# Swaps in a minibinder against an Enterobacterales antitermination protein

Target, the antitermination protein: MLDAKYQLTSGIVRLSQADEWESARKEWQLDHIYKTARPMSCLCGHTPISNVCVLKNRLNKITTSVGNCCVKKFMGMPSDAIFNAVNRVAKDDSKSANIHTLRLALEKRIITQWEFDFYSDTMNKRKLTPKQVATRKRINQKLGQLMKEVN

Starting minibinder: MSERERKRKIIEAGFAQLLSGIASLKEASGKDEAPEEKLAEAMEVFLEMLEKNLGEGSAPDIRALLKAARESPSAFLAGVKELIRREREQ

In silico complex, binder last:
């Protein structure tokens, strides 16, 4: 049985322009994530994966599915940050998400460009006005759709 | 990478993932066959991946696989294998 690292790296290289891992891995970016009960398989061979990361190649535009665990371990992408932020703001809608989660929500048109800019400009402030707090809570409630729509 | 090579690699990678999913479904059920609904879902996931990656020029191939899926899972899998064989010939 081949280990997950070998299976993942071989699969990534096979789908890449480059023919060796260090160059090939740089061609890929996190496109989106979702949770699913469907029988999804990771490129590493692990099945089923429930926390799915879809990767997109910048050069040839191919997409492929990889489990969150493998993306974290072998590709160093911010998938955990996105899953954690969605969970965090679902539990407490006054909390702050992160830029990676906001970018994904904007891409999926769950939030508007204005909401992205507002949140980005305010996420690290120590104090928010009551109006700003209300706006953050409204946006955080929209971010909950990532858990419902990413399946 | 040529367009034919790109297409072949996408189909091959997706098919390997489909076969892994089917094997996992059989193991989880403890049966020789995957549950019918879960098998249909796995086939749908594979087709979605193909539609996402292959573009409009492959629409006839995707339509042929859809027709095969309506006949049976066996016809679908045979159709994917034949598509891979065709794309490997130079």
């Amino acid at each position: 049985m081949l280990d997950a690292k070998y299976q993942l790296t071989s699969g990534i290289v096979r789908l890449s322009q480059a023919d060796e891992w260090e160059s090939a891995r740089k061609e890929w970016q996190l496109d989106h994530i979702y949770k699913t009960a469907r029988p999804m398989s990771c490129l590493c061979g692990h099945t089923p994966i429930s926390n799915v990361c879809v990767l997109k190649n910048r050069l040839n535009k191919i997409t492929t599915s990889v489990g969150n665990c493998c993306v974290k371990k072998f590709m160093g992408m911010p998938s955990d940050a996105i899953f954690n932020a969605v969970n965090r703001v679902a539990k407490d809608d006054s909390k702050s998400a992160n830029i990676h989660t906001l970018r994904l929500a904007l891409e999926k048109r769950i939030i508007t460009q204005w909401e992205f800019d507002f949140y980005s400009d305010t996420m690290n402030k120590r104090k928010l006005t009551p109006k700003q707090v209300a706006t953050r809570k409204r946006i955080n409630q929209k971010l909950g759709q990532l858990m419902k729509e990413v399946n | 990478m040529s367009e034919r090579e790109r297409k072949r690699k996408i189909i091959e990678a997706g098919f390997a993932q489909l076969l892994s999913g089917i094997a996992s479904l059989k193991e989880a059920s403890g049966k020789d066959e995957a549950p019918e609904e879960k098998l249909a879902e796995a086939m749908e996931v594979f087709l979605e991946m193909l539609e996402k990656n292959l573009g409009e020029g492959s629409a006839p191939d995707i339509r042929a696989l859809l027709k095969a899926a309506r006949e049976s899972p066996s016809a679908f899998l045979a159709g994917v294998k034949e598509l891979i064989r065709r794309e490997r010939e130079q």

All structures and binding effects here are computed predictions that only experiments could confirm.

## Round 1: S24N/E41Y

What does S24N/E41Y do to the starting binder, the first parent?

Predicted affinity is far lower, so the parent stays. Binder S24 hydrogen-bonds to the backbone of target T47, while binder E41 rests against target P39. Larger side chains may fit these loop sites poorly, but the variant has no reliable bound structure, and neither swap can be singled out.

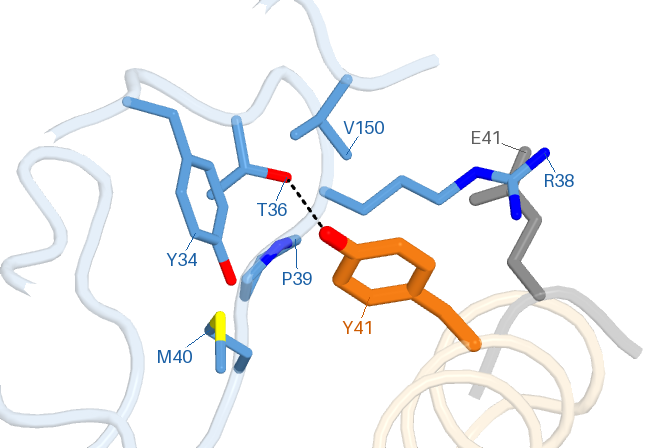
E41Y near target R38, P39 and M40, with the old side chain gray, the new one orange and target residues blue. Here and below, any dashes link polar atoms that lie close in one sampled model; some don't hold up in repeat predictions, and the text doesn't count them.

## Round 2: K9R/Q17V

How does the binder respond to K9R/Q17V?

The pair is computed to be strongly unfavorable and is dropped. In the parent, K9 hydrogen-bonds to the backbone of target R14, and Q17 bonds to the backbones of target S41 and S65 while touching L43. The new contacts are uncertain, but valine's short, nonpolar side chain cannot replace glutamine's hydrogen bonds, a plausible cause of the loss.

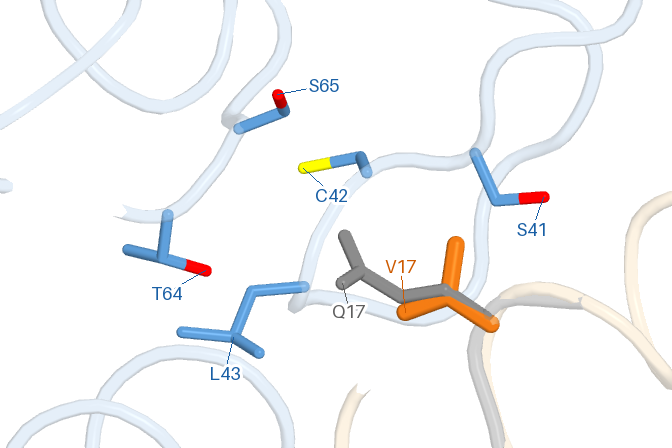
Q17V overlaid on the parent's pose, beside target S41, L43 and S65.

## Round 3: A13E/S20H/N53Y

What follows from A13E/S20H/N53Y?

Predicted affinity falls steeply, and the parent is kept. Binder A13 lies against target L15, binder S20 skims target S41, G45 and T47, and binder N53 hydrogen-bonds to the backbone and side chain of target T63. Every replacement is bigger, which suggests crowding, though the variant cannot be placed well enough to check.

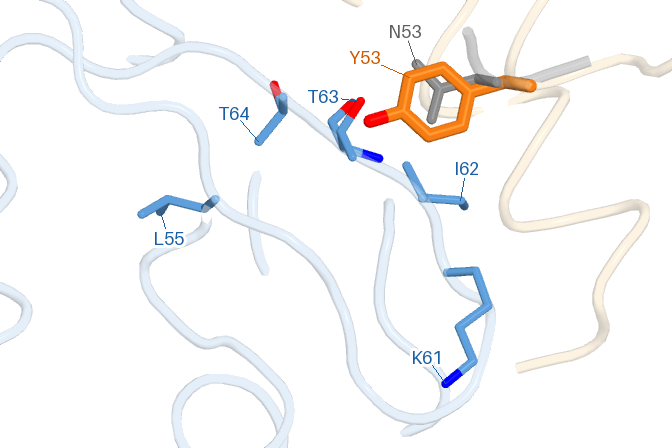
N53Y overlaid on the parent's pose, near target I62, T63 and T64.

## Round 4: A13P

What about A13P alone?

This swap is computed to be highly unfavorable and is discarded. Alanine sits in the binder's first helix against target L15; with proline, no dependable binding arrangement emerges. Proline lacks the backbone NH that a helix needs, so it probably distorts this contact-bearing segment.

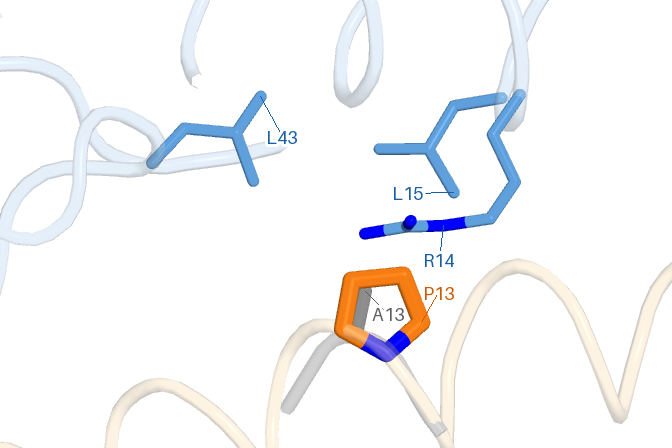
A13P overlaid on the parent's pose, near target R14, L15 and L43.

## Round 5: M49R

Which way does M49R, in the second helix, move the prediction?

Predicted affinity is higher, and this variant becomes the parent. Methionine makes no lasting contact with the target. Arginine reaches a target strand, hydrogen-bonding to the T63 backbone and to S65 while lying against T64. Its long side chain, tipped with hydrogen-bond donors, appears well suited to this polar stretch. As the only swap, it earns the credit.

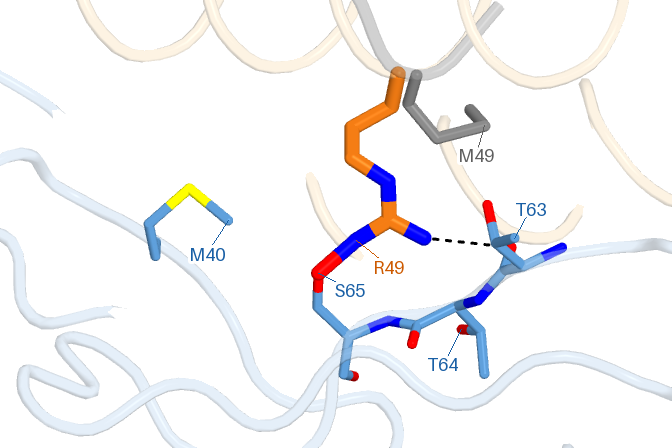
M49R beside target M40, T63, T64 and S65.

## Round 6: R6Y/V45E

With R49 in the binder, how does R6Y/V45E fare?

It is computed to be very unfavorable, so the parent stands. Binder R6 bonds to the backbone of target N60 and touches I62, while binder V45 nestles against target R38 and M40. The variant's contacts cannot be trusted. Glutamate might seem a natural partner for target R38, but it may instead force a charge into a snug nonpolar contact. Tyrosine could also be responsible.

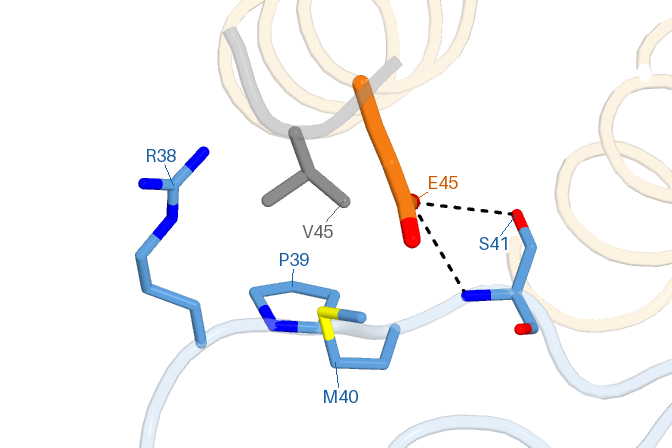
V45E near target R38, P39, M40 and S41.

## Round 7: Q17H/G21F/S24F

What is the effect of Q17H/G21F/S24F along the first helix?

Predicted affinity is much lower, and none of the swaps is kept. The parent's Q17 and G21 both hydrogen-bond to target S41, and its S24 meets target T47. The helix runs close to the target loop here, so three rings may push the two apart. No convincing complex is available to confirm that.

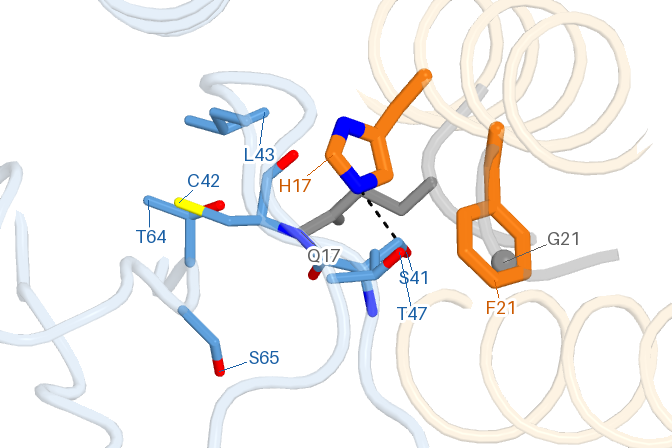
Q17H and G21F near target S41, C42, L43 and T47.

## Round 8: K9R/G21A/K52R

How does K9R/G21A/K52R compare with the parent?

The set is computed to be favorable and is carried forward. Binder R9 keeps lysine's bond to the target R14 backbone and now also leans against that residue. Binder A21 preserves glycine's backbone bond to target S41. Binder R52 settles against target T63, which lysine only grazes. Elsewhere, binder K38 gains a bond to the target A37 backbone, and binder M1 loses one to target Q17.

These conservative swaps may improve the fit, though their shares are unknown. Since K9R is tolerated here, Q17V becomes the likelier cause of the loss in round 2.

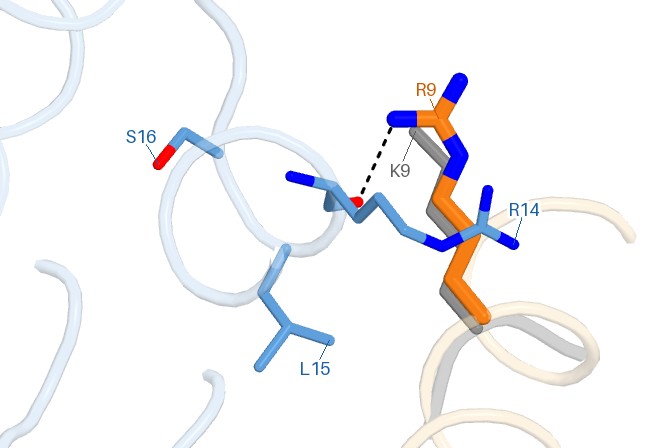
K9R beside target R14, L15 and S16.

## Round 9: R6M/S24Y

What happens with R6M/S24Y?

Predicted affinity rises, giving a new parent. At binder position 6, methionine gives up arginine's bond to the target N60 backbone but touches target L15 as well as I62. At position 24, tyrosine gives up serine's bond to the target T47 backbone but covers both T47 and P48. Broader nonpolar contact may outweigh the lost bonds.

Meanwhile, binder Q17 gains contact with target C42, binder R9 comes near the like charge of target R14, and binder K38 loses its bond to target A37.

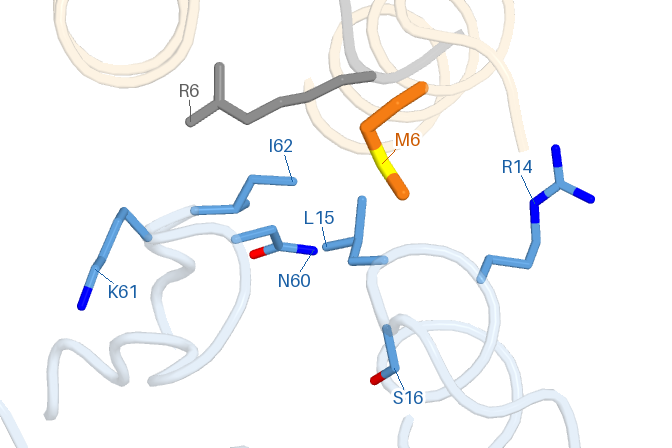
R6M near target L15, N60 and I62.

## Round 10: L66K

What does L66K do in the third helix?

Predicted affinity is essentially unchanged, and the parent remains. Neither leucine nor lysine engages the target consistently, which probably explains why the added charge matters so little.

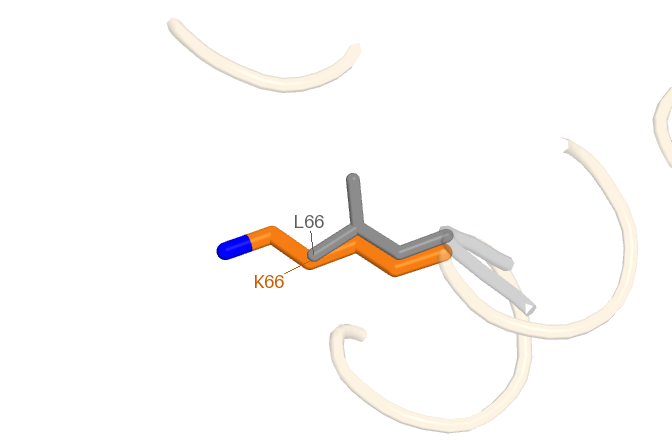
L66K, with no target residue close enough to show.

## Round 11: L25A/R49Q/N53E

Where does L25A/R49Q/N53E leave the design?

It leaves predicted affinity far lower and is set aside. Shortening binder L25 removes its contact with target P39, and glutamine at 49 loses arginine's contact with target T64. Binder E53 retains asparagine's hydrogen bonds to target T63, resting against that residue instead of I62. Binder Q17 also loses touch with target C42. The contacts missing at 25 and 49 offer the simplest explanation, although the new charge at 53 may contribute.

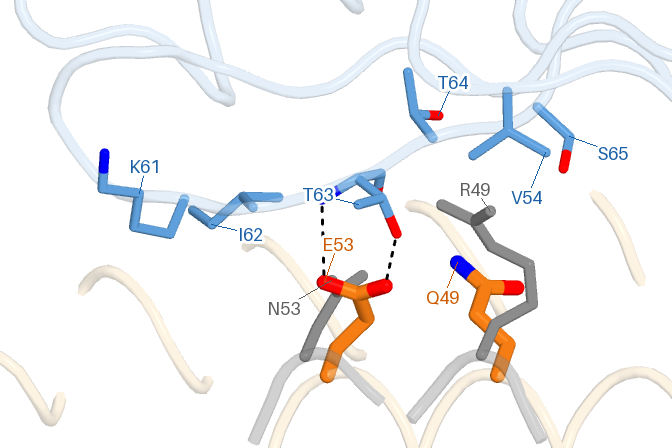
N53E and R49Q along target I62, T63, T64 and S65.

## Round 12: L66K/R70E

How does the combination L66K/R70E turn out?

It is computed to be about neutral and is not adopted. Both third-helix positions lack sustained target contact before and after, so even a charge reversal seems to have little influence.

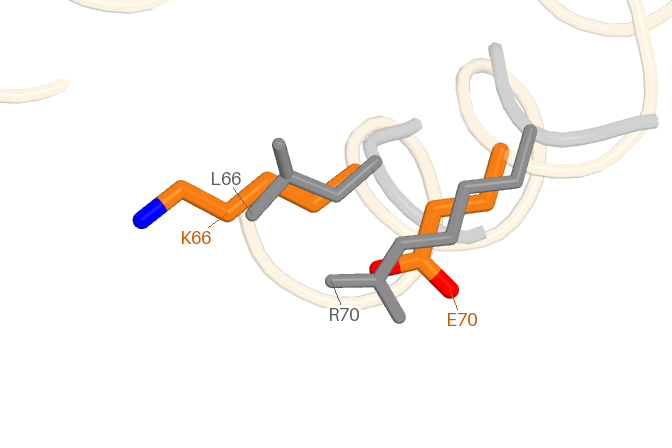
L66K and R70E, with no target residue near enough to draw.

## Round 13: M6R/Y24S/R52A

What comes of M6R/Y24S/R52A?

Predicted affinity stays roughly level, so the parent is retained. Binder R6 and S24 recover their bonds to the backbones of target N60 and T47, giving up contact with target L15 and P48. Binder A52 only brushes target T63, where arginine sits closely. Elsewhere, binder R49 gains a bond to target T63, and binder E41 meets target R38. Target R14 loses its salt bridge with binder E12, but also its like-charge encounters with binder R8 and R9.

Undoing round 9 might be expected to cost something. These shifts may compensate, but the contacts do not settle why it does not.

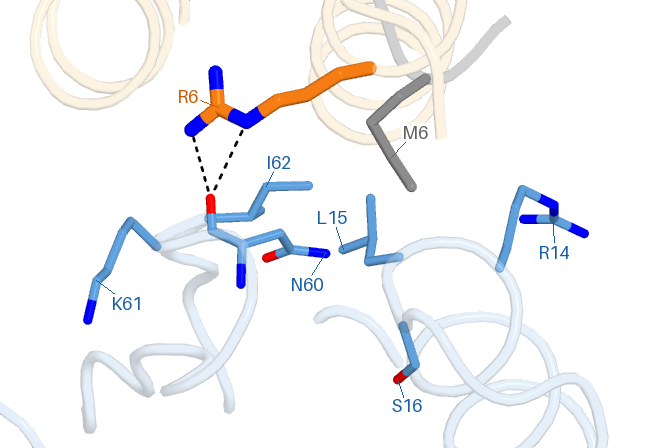
M6R near target L15, N60 and I62.

## Round 14: K38L/E44D/E48Y

What does K38L/E44D/E48Y bring to the second helix?

The computed effect on binding is negligible, and the parent stays. Binder positions 38 and 44 remain at the fringe of the interface. Binder Y48 trades glutamate's salt bridge with target R38 for contact with target N151, while binder R49 gains a hydrogen bond and close contact with target T63. The gains may offset the loss, or the salt bridge may contribute little.

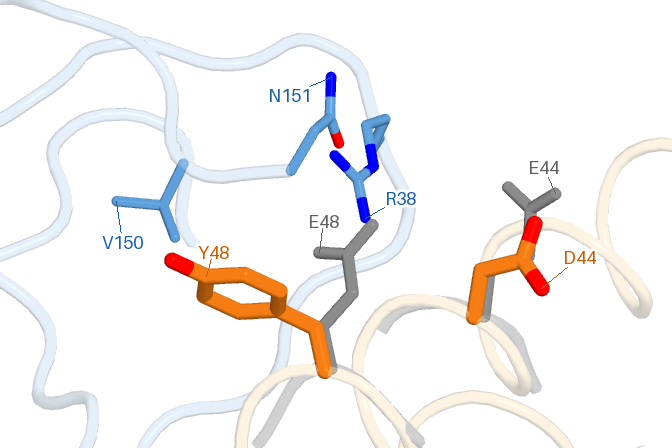
E48Y and E44D near target R38, V150 and N151.

## Round 15: R8N/Y24D/N53Y

How does R8N/Y24D/N53Y affect the binder?

The set is computed to be strongly unfavorable and is rejected. In the parent, R8 sits near the like charge of target R14, Y24 covers target T47 and P48, and N53 bonds to target T63. The variant's placement is too uncertain to assign contacts. Any relief from repulsion is presumably outweighed by a charge at 24 or a ring at 53. N53Y also appears in round 3's large loss, making it suspect, but it is never tested alone.

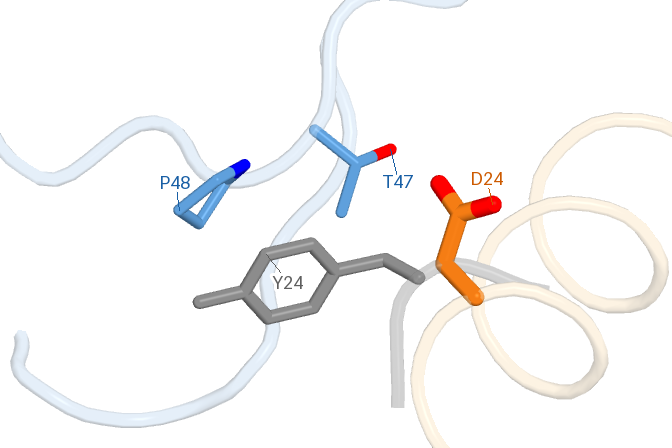
Y24D overlaid on the parent's pose, beside target T47 and P48.

## The combined design: R6M/K9R/G21A/S24Y/M49R/K52R

The best design carries the swaps from rounds 5, 8 and 9. Its interface is modelled with confidence, and its predicted affinity is far higher than the starting binder's.

Final sequence: MSEREMKRRIIEAGFAQLLSAIAYLKEASGKDEAPEEKLAEAMEVFLERLERNLGEGSAPDIRALLKAARESPSAFLAGVKELIRREREQ

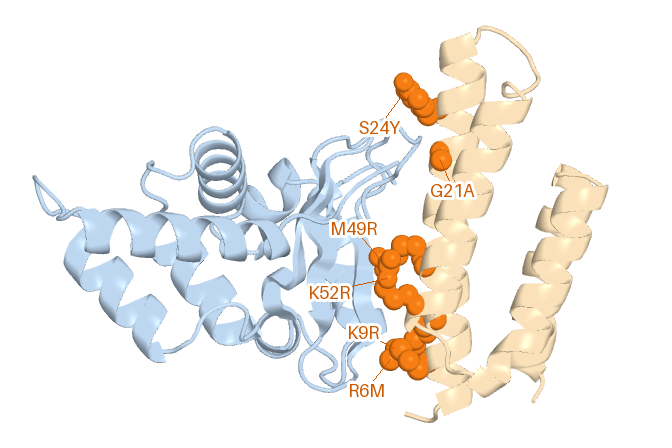
The final complex, with the target pale blue, the binder pale orange and side chains that differ from the start as orange spheres.

The predictions favor a binder that meets this target with its first two helices. Its polar anchors are glutamine at 17 for target S41 and S65, asparagine at 53 for target T63, and a long arginine at 49 for the strand around target T64. Only that arginine has its benefit isolated by a single swap.

Around these, the models favor nonpolar contacts: binder M6 and I10 on target I62, binder L25 on target P39, and binder V45 on target R38 and M40. A small residue suits binder position 21, and arginines fit at 9 and 52. Methionine at 6 with tyrosine at 24 is favored, though arginine and serine do comparably alongside R52A. Binder positions 38, 44, 48, 66 and 70 tolerate the swaps tried.

The predictions argue against proline at binder position 13. More tentatively, because the swaps come in groups, they also disfavor replacing Q17, shortening L25 or R49, placing aromatic rings at 21, 41 or 53, and adding negative charge at 13, 24 or 45.